The starting design is an 89-residue minibinder modelled against an OB-fold nucleic acid binding domain-containing protein from Enterobacteriaceae.

Target sequence: RYEDRTQLYKIGDLLPAIYATVEGEVLNCNISFGGRRMMTCQISDGTGILTMRFFNFNAAMKNSLATGRRVTAYGEIKRGNHGAEIIH

Starting binder: ELSISIRFEGGRLVLNMPEEDPSRRERIRHYRRTIRRIREFLELIKSFREIFERFSSAFDGDGEITREQFLDQLDELIEFLKELLEDLQ

Predicted complex (target, then binder):
């Protein structure tokens, strides 16, 4: 069976190279500059921290990721410098 | 309470702007305060950029970025803050 996008994974259970849907609370959201601007958002479900990186974003998207906001994310899990991450 | 800050990390300016959901009774005041603080921060960064441009010729780093790259990053930050204000107003 193909990957089931409706199945929620615990962030602490994520392994690289799988596609997963996770739900968590936004911990922080930062924007870096210099060439290609990037937004980095960390979320947690209490079992771990998932990093989401966005290269194509606007101010409205930043405003939607307020600390404490509960969000759902889907994507391929990659190994980053600080653990599991999804690049959007 | 909105805390806007910047830091320099790995050759890049990083904007940190955490927000908290205000109570329903305080949403209008929080919204106006947020706009005001972003405007104040934008003016501070614009002033810093102008001072840096005029007086930093002796501060060329041999580190991670050039003076011109740093000025470009300040300009990127300024433009993002303007976009943010435009979205909020």
């Amino acid at each position: 069976r193909y990957e089931d996008r409706t199945q929620l994974y615990k962030i602490g259970d994520l392994l690289p190279a799988i596609y997963a849907t996770v739900e968590g609370e936004v911990l922080n959201c930062n924007i870096s500059f210099g060439g290609r601007r990037m937004m980095t958002c960390q979320i947690s479900d209490g079992t771990g921290i998932l990093t989401m990186r966005f290269f194509n974003f606007n101010a409205a998207m930043k405003n939607s990721l307020a600390t404490g906001r509960r969000v759902t994310a889907y994507g391929e899990i990659k190994r980053g410098n600080h653990g599991a991450e999804i690049i959007h | 309470e909105l805390s806007i800050s910047i830091r320099f990390e790995g050759g890049r300016l990083v904007l940190n702007m955490p927000e908290e959901d205000p109570s329903r009774r305080e949403r209008i005041r929080h919204y106006r305060r947020t706009i005001r603080r972003i405007r104040e921060f934008l003016e501070l960064i614009k002033s810093f950029r102008e001072i840096f441009e005029r007086f930093s010729s002796a501060f060329d780093g041999d580190g991670e970025i050039t003076r011109e790259q740093f000025l470009d990053q300040l300009d990127e930050l300024i433009e993002f803050l303007k976009e943010l204000l435009e979205d909020l107003q």

The binder's second strand pairs with the target's backbone at Ile31 and Phe33, and the loop after it reaches target Thr67 and Arg69. Its second helix lies against target Phe33, Ala59 and their neighbours. All structures and binding effects here are computed, and none has been tested experimentally.

## Trial 1

Does Q73M improve, impair or maintain binding?

Prediction: It likely maintains binding. In the binder's second helix, Gln73 rests against target Phe33 and Gly34, while methionine keeps only the Gly34 contact. The polar amide seems dispensable. The starting design remains the running best.

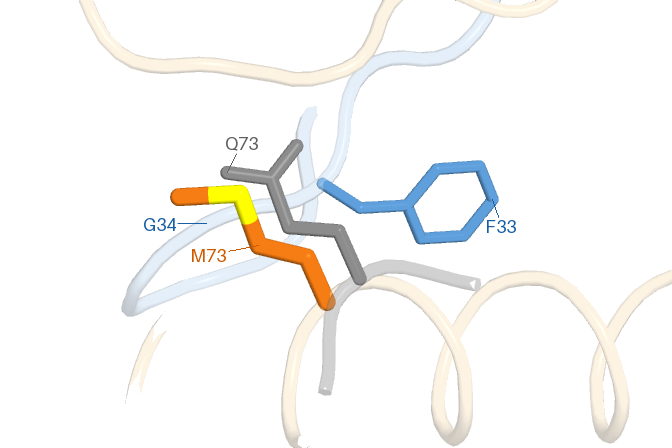
Q73M near target Phe33 and Gly34, with the old side chain gray, the new one orange and target residues blue. Throughout, dashed lines are the polar contacts of just the one model drawn; the text follows the consensus of the predictions, so the two can differ.

## Trial 2

Which way does L15Y shift affinity?

Prediction: Affinity likely drops sharply. The binder's Leu15 pairs with the backbone of target Ile31 and lies against Phe33. With tyrosine, no reliable binding pose emerges, perhaps because its larger, polar-tipped ring cannot fit beside the paired strands. Leucine stays.

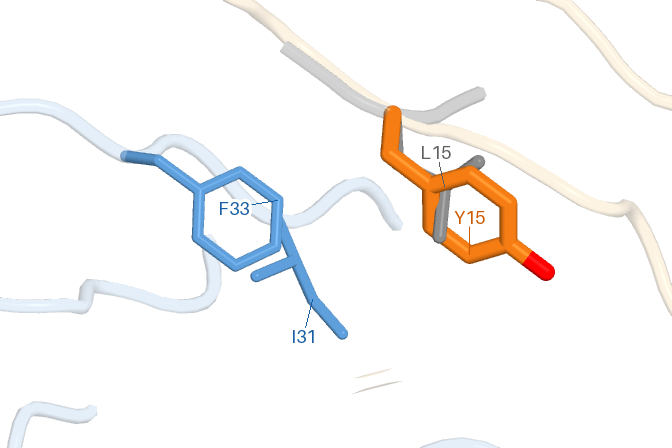
L15Y with target Ile31 and Phe33.

## Trial 3

Are E20P, D21V and D87E together likely to make the binder stickier?

Prediction: Yes, likely stickier. In the binder's loop, Pro20 meets target Ala66, where glutamate had no lasting contact. Val21 gives up a salt bridge to target Arg69 and makes a backbone hydrogen bond to Asn63. On the second helix, the longer Glu87 trades target Ala60 and Asn63 for packing and a hydrogen bond at Ala59.

A stiffer, less charged loop may help, but no mutation can be credited alone. All three enter the running best.

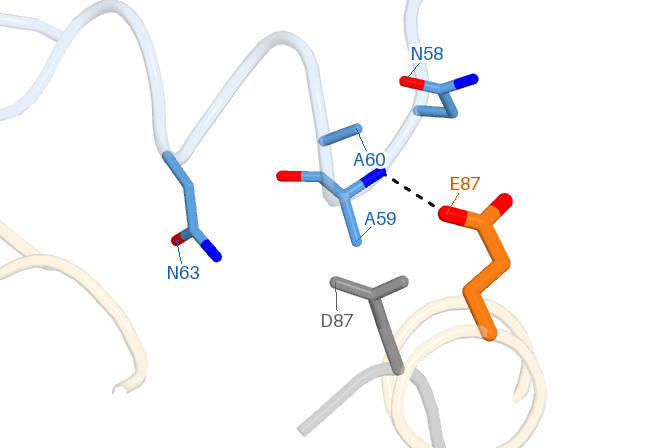
D87E with target Asn58, Ala59, Ala60 and Asn63.

## Trial 4

Are Q73N and E76Q favourable for binding?

Prediction: They look neutral. Both helix positions keep their contact with target Phe33 and lose Gly34, and Gln76 still hydrogen-bonds to the backbone of target Gly35. An amide can evidently supply that bond without a negative charge. Neither mutation is kept.

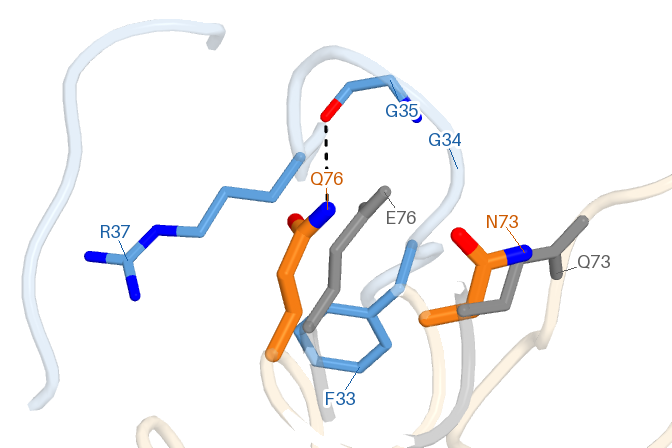
E76Q and Q73N with target Phe33, Gly34, Gly35 and Arg37.

## Trial 5

Does Q73M sacrifice binding strength in the current running best?

Prediction: No, strength is likely preserved. This time methionine covers both target Phe33 and Gly34, as glutamine does, again suggesting that polarity matters little here. Gln73 stays.

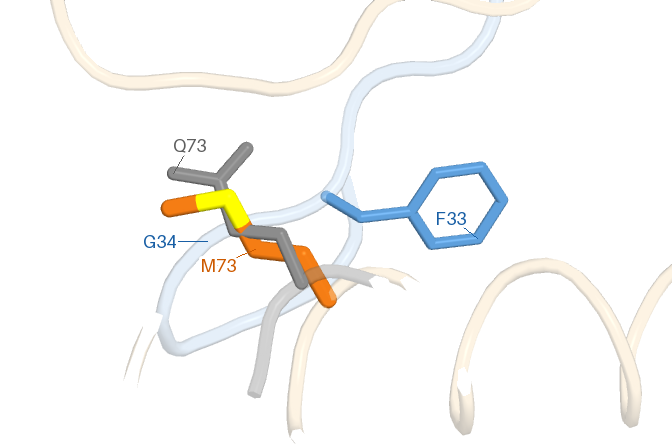
Q73M beside target Phe33 and Gly34.

## Trial 6

Which binds more strongly, the E19I variant or the running best?

Prediction: They look equivalent. The binder's loop residue Glu19 only grazes target Lys62 and Ala66. Ile19 forms a backbone hydrogen bond with target Thr67, but binder Pro18 loses its own, so the bond effectively just moves along. The mutation is set aside.

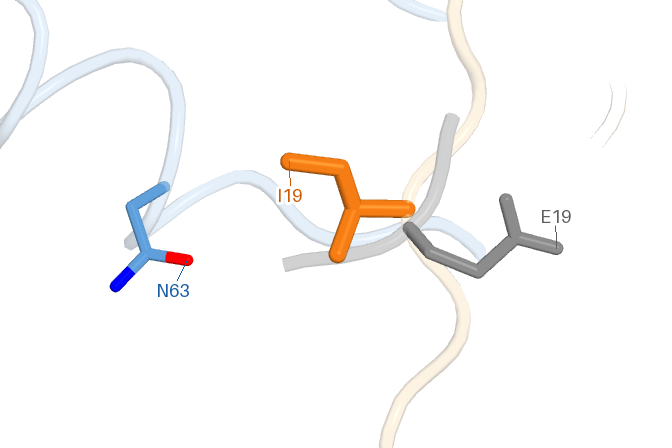
E19I with target Asn63.

## Trial 7

Do L13F and L15P improve, impair or maintain binding?

Prediction: They likely impair it severely. The binder's two leucines pair through their backbones with target Phe33 and Ile31, and the variant has no dependable pose. Proline lacks the amide hydrogen used in strand pairing, and phenylalanine adds bulk, so either could be responsible. Both are discarded.

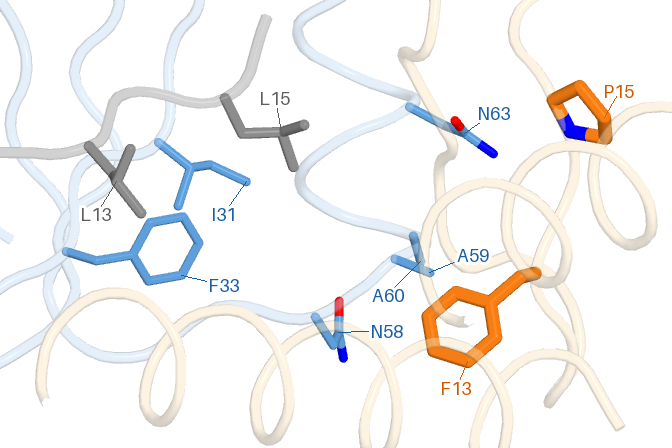
L13F and L15P overlaid on the earlier pose, with target Ile31, Phe33, Asn58, Ala59, Ala60 and Asn63.

## Trial 8

In which direction do N16S and L88I move affinity?

Prediction: Neither; affinity is likely unchanged. On the binder's strand, Ser16 hydrogen-bonds to target Asn30, which asparagine only brushed. At the helix end, Ile88 stays as marginal as leucine, just reaching target Asn63. The new bond brings no evident net benefit, and neither mutation is kept.

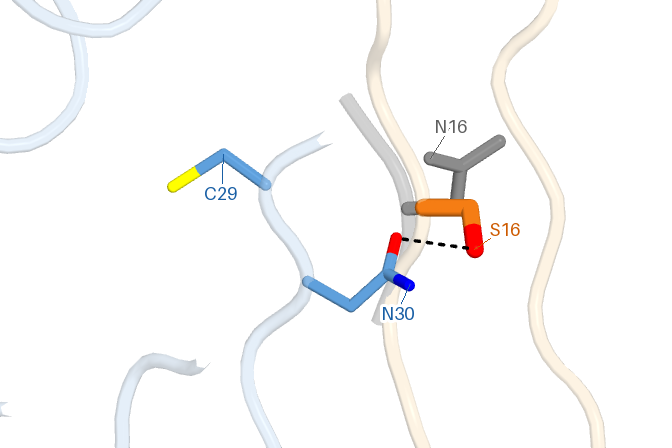
N16S with target Cys29 and Asn30.

## Trial 9

Is E87A likely to make the binder stickier?

Prediction: No, likely unchanged. Alanine is too short to keep glutamate's packing and hydrogen bond at target Ala59. Those contacts appear expendable, although new ones between the binder's loop and target Gly68 and Arg69 may compensate. Glu87 stays.

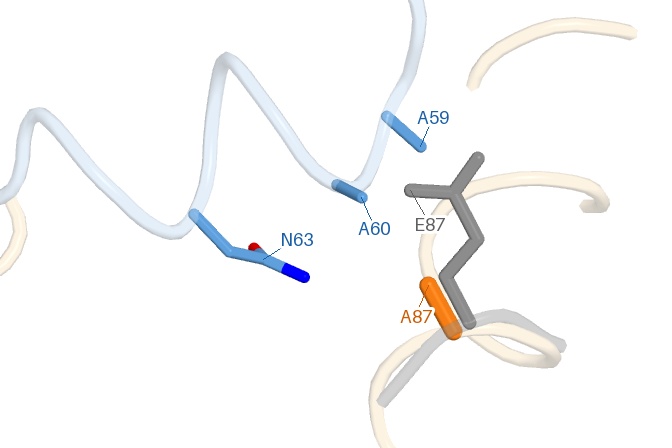
E87A with target Ala59, Ala60 and Asn63, the old binder overlaid on the new pose.

## Trial 10

Is V14I a favourable change?

Prediction: It appears neither favourable nor harmful. The binder's Val14 rests on target Asn30, and isoleucine also reaches Ser32. Both are beta-branched residues that suit a strand, which may explain the tie. Valine stays.

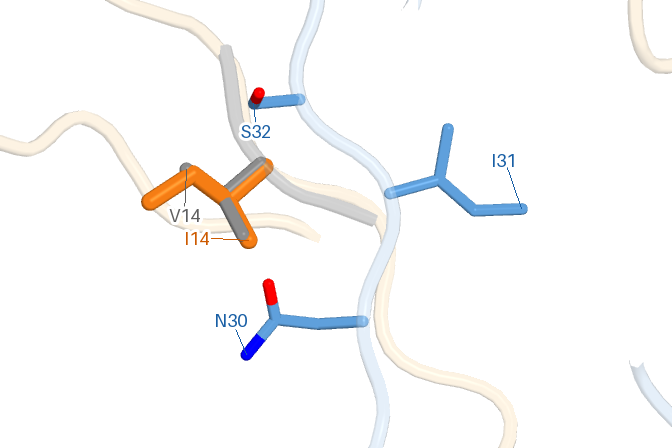
V14I with target Asn30, Ile31 and Ser32.

## Trial 11

Do V14G and E83S cost binding strength?

Prediction: Yes, strength is likely lost. Gly14 gives up the packing on target Asn30, and its flexibility may loosen the binder's strand. On the helix, Ser83 cannot keep glutamate's salt bridge to target Arg37. Either loss could explain the decline, and both mutations are dropped.

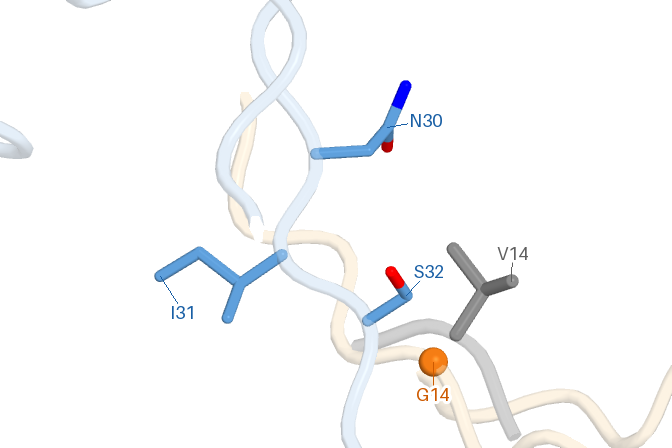
V14G with target Asn30, Ile31 and Ser32.

## Trial 12

How does a variant with L13Y, L84S and L88W rank against the running best?

Prediction: The running best likely binds far more strongly. Binder Leu13 pairs with target Phe33, Leu84 rests on Ala59, and Leu88 sits at the fringe. The variant yields no credible pose. Added aromatic bulk or the loss of a hydrophobic helix residue could be the cause. None is carried forward.

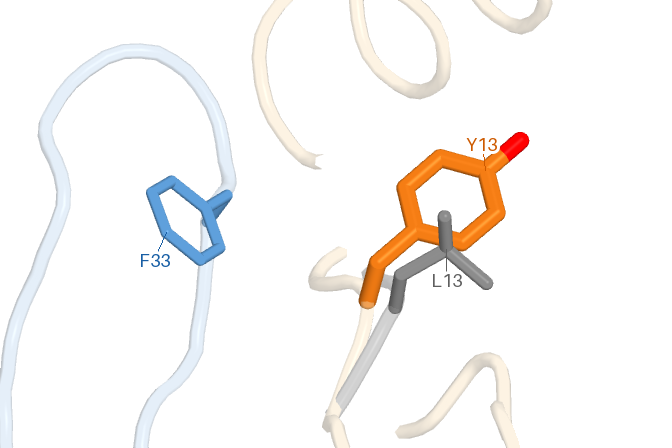
L13Y with target Phe33.

## Trial 13

Does P20W improve, impair or maintain binding?

Prediction: It likely maintains binding. Proline contacts target Ala66, whereas tryptophan lies against Asn63. This part of the binder's loop seems to have room for a large ring but gains nothing from it. Pro20 stays.

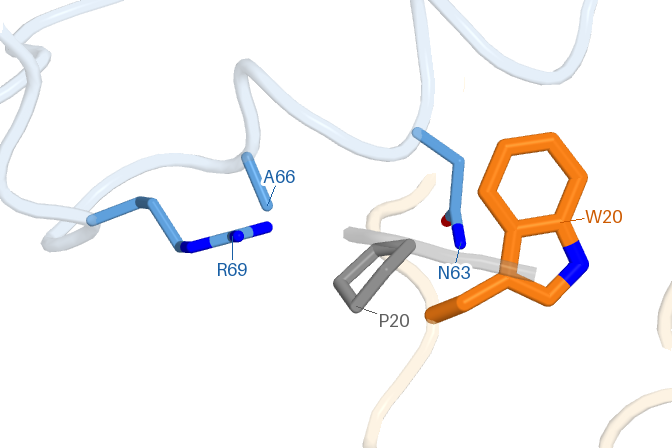
P20W with target Asn63, Ala66 and Arg69.

## Trial 14

Which way do E19I and Y31R shift affinity?

Prediction: Upward; affinity likely rises. Ile19 again takes over the backbone bond to target Thr67, and binder Val21 now also pairs with Thr67 and touches Ala66 and Gly68. Position 31, in the binder's first helix, makes no persistent target contact as tyrosine or arginine.

Since E19I alone was neutral, the gain points to Y31R or the combination, though the contacts do not show how arginine would help. Both join the running best.

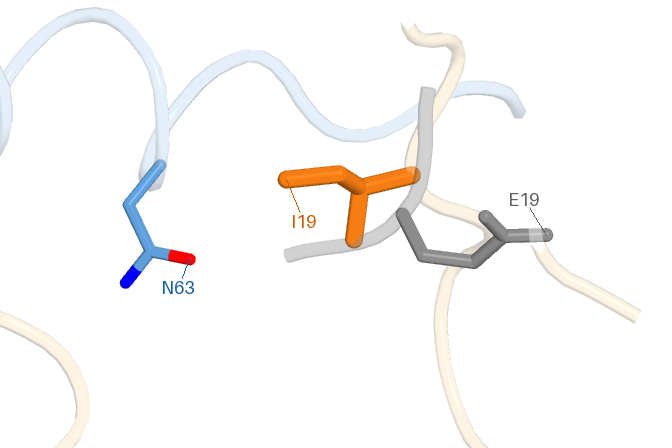
E19I beside target Asn63.

## Trial 15

Is L13D likely to make the binder stickier?

Prediction: No, likely much less sticky. Position 13 loses its backbone bond with target Phe33, and the binder shifts so that its Ser3 pairs with target Ile31. Leucine's own link to the target was through its backbone, so its side chain may hold the strand in place, a job poorly suited to charged aspartate. Leu13 stays.

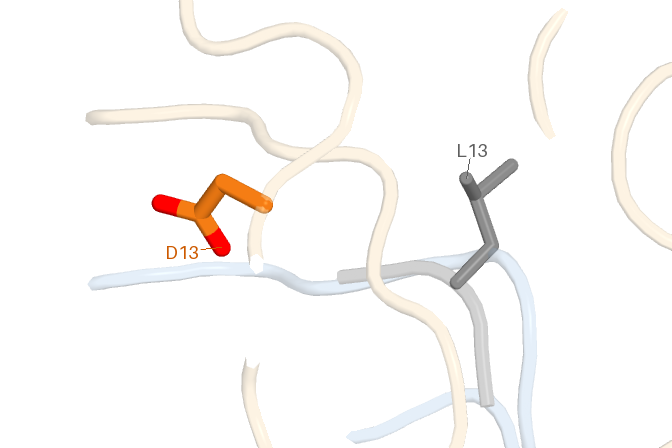
L13D, with the old binder overlaid on the new pose and no target residue near enough to draw.

## Trial 16

Is P18N favourable for binding?

Prediction: Yes, likely favourable. At the end of the binder's strand, Pro18 only skims target Asn28 and Thr67. Asparagine settles against Asn28 and hydrogen-bonds to the backbone of Cys29, while binder Met17 gains a backbone bond with Cys29 too. Removing proline's constraint plausibly lets the strand pairing extend. P18N is kept.

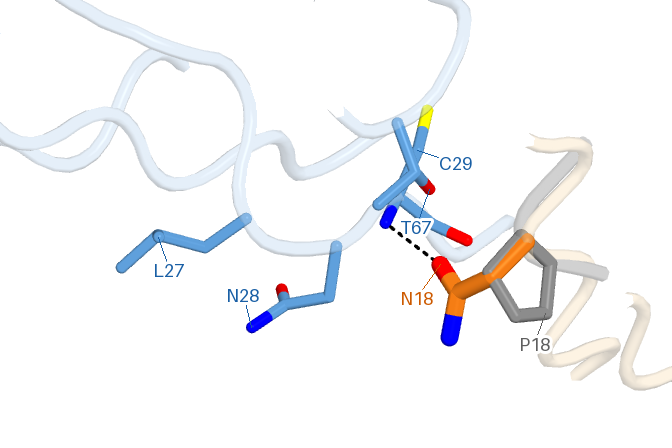
P18N with target Leu27, Asn28, Cys29 and Thr67.

## What the target wants

The overall best design carries P18N, E19I, E20P, D21V, Y31R and D87E, and is predicted to bind far better than the start.

Final binder: ELSISIRFEGGRLVLNMNIPVPSRRERIRHRRRTIRRIREFLELIKSFREIFERFSSAFDGDGEITREQFLDQLDELIEFLKELLEELQ

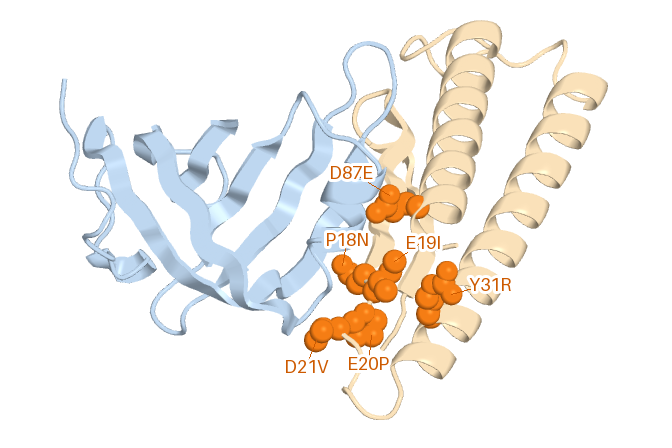
The final complex, with the target pale blue, the binder pale orange and side chains changed from the start as orange spheres.

The predictions favor a binder strand paired along target Cys29, Ile31 and Phe33, with leucines at binder positions 13 and 15, valine or isoleucine at 14, and asparagine rather than proline at 18. They favor a loop that meets target Thr67 through its backbone, here with nonpolar residues at 19 to 21, accompanied by Arg31 in the binder's first helix.

On the binder's second helix, hydrophobic Leu77, Phe80 and Leu84 cover the surface around target Phe33 and Ala59, although their individual importance is untested. Binder positions 73, 76 and 87 tolerate the substitutions tried.

The predictions argue most clearly against aspartate at binder position 13 and tyrosine at 15. Aromatics at 13, glycine at 14, proline at 15, serine at 83 or 84 and tryptophan at 88 also warrant caution, though each fared badly only alongside other mutations.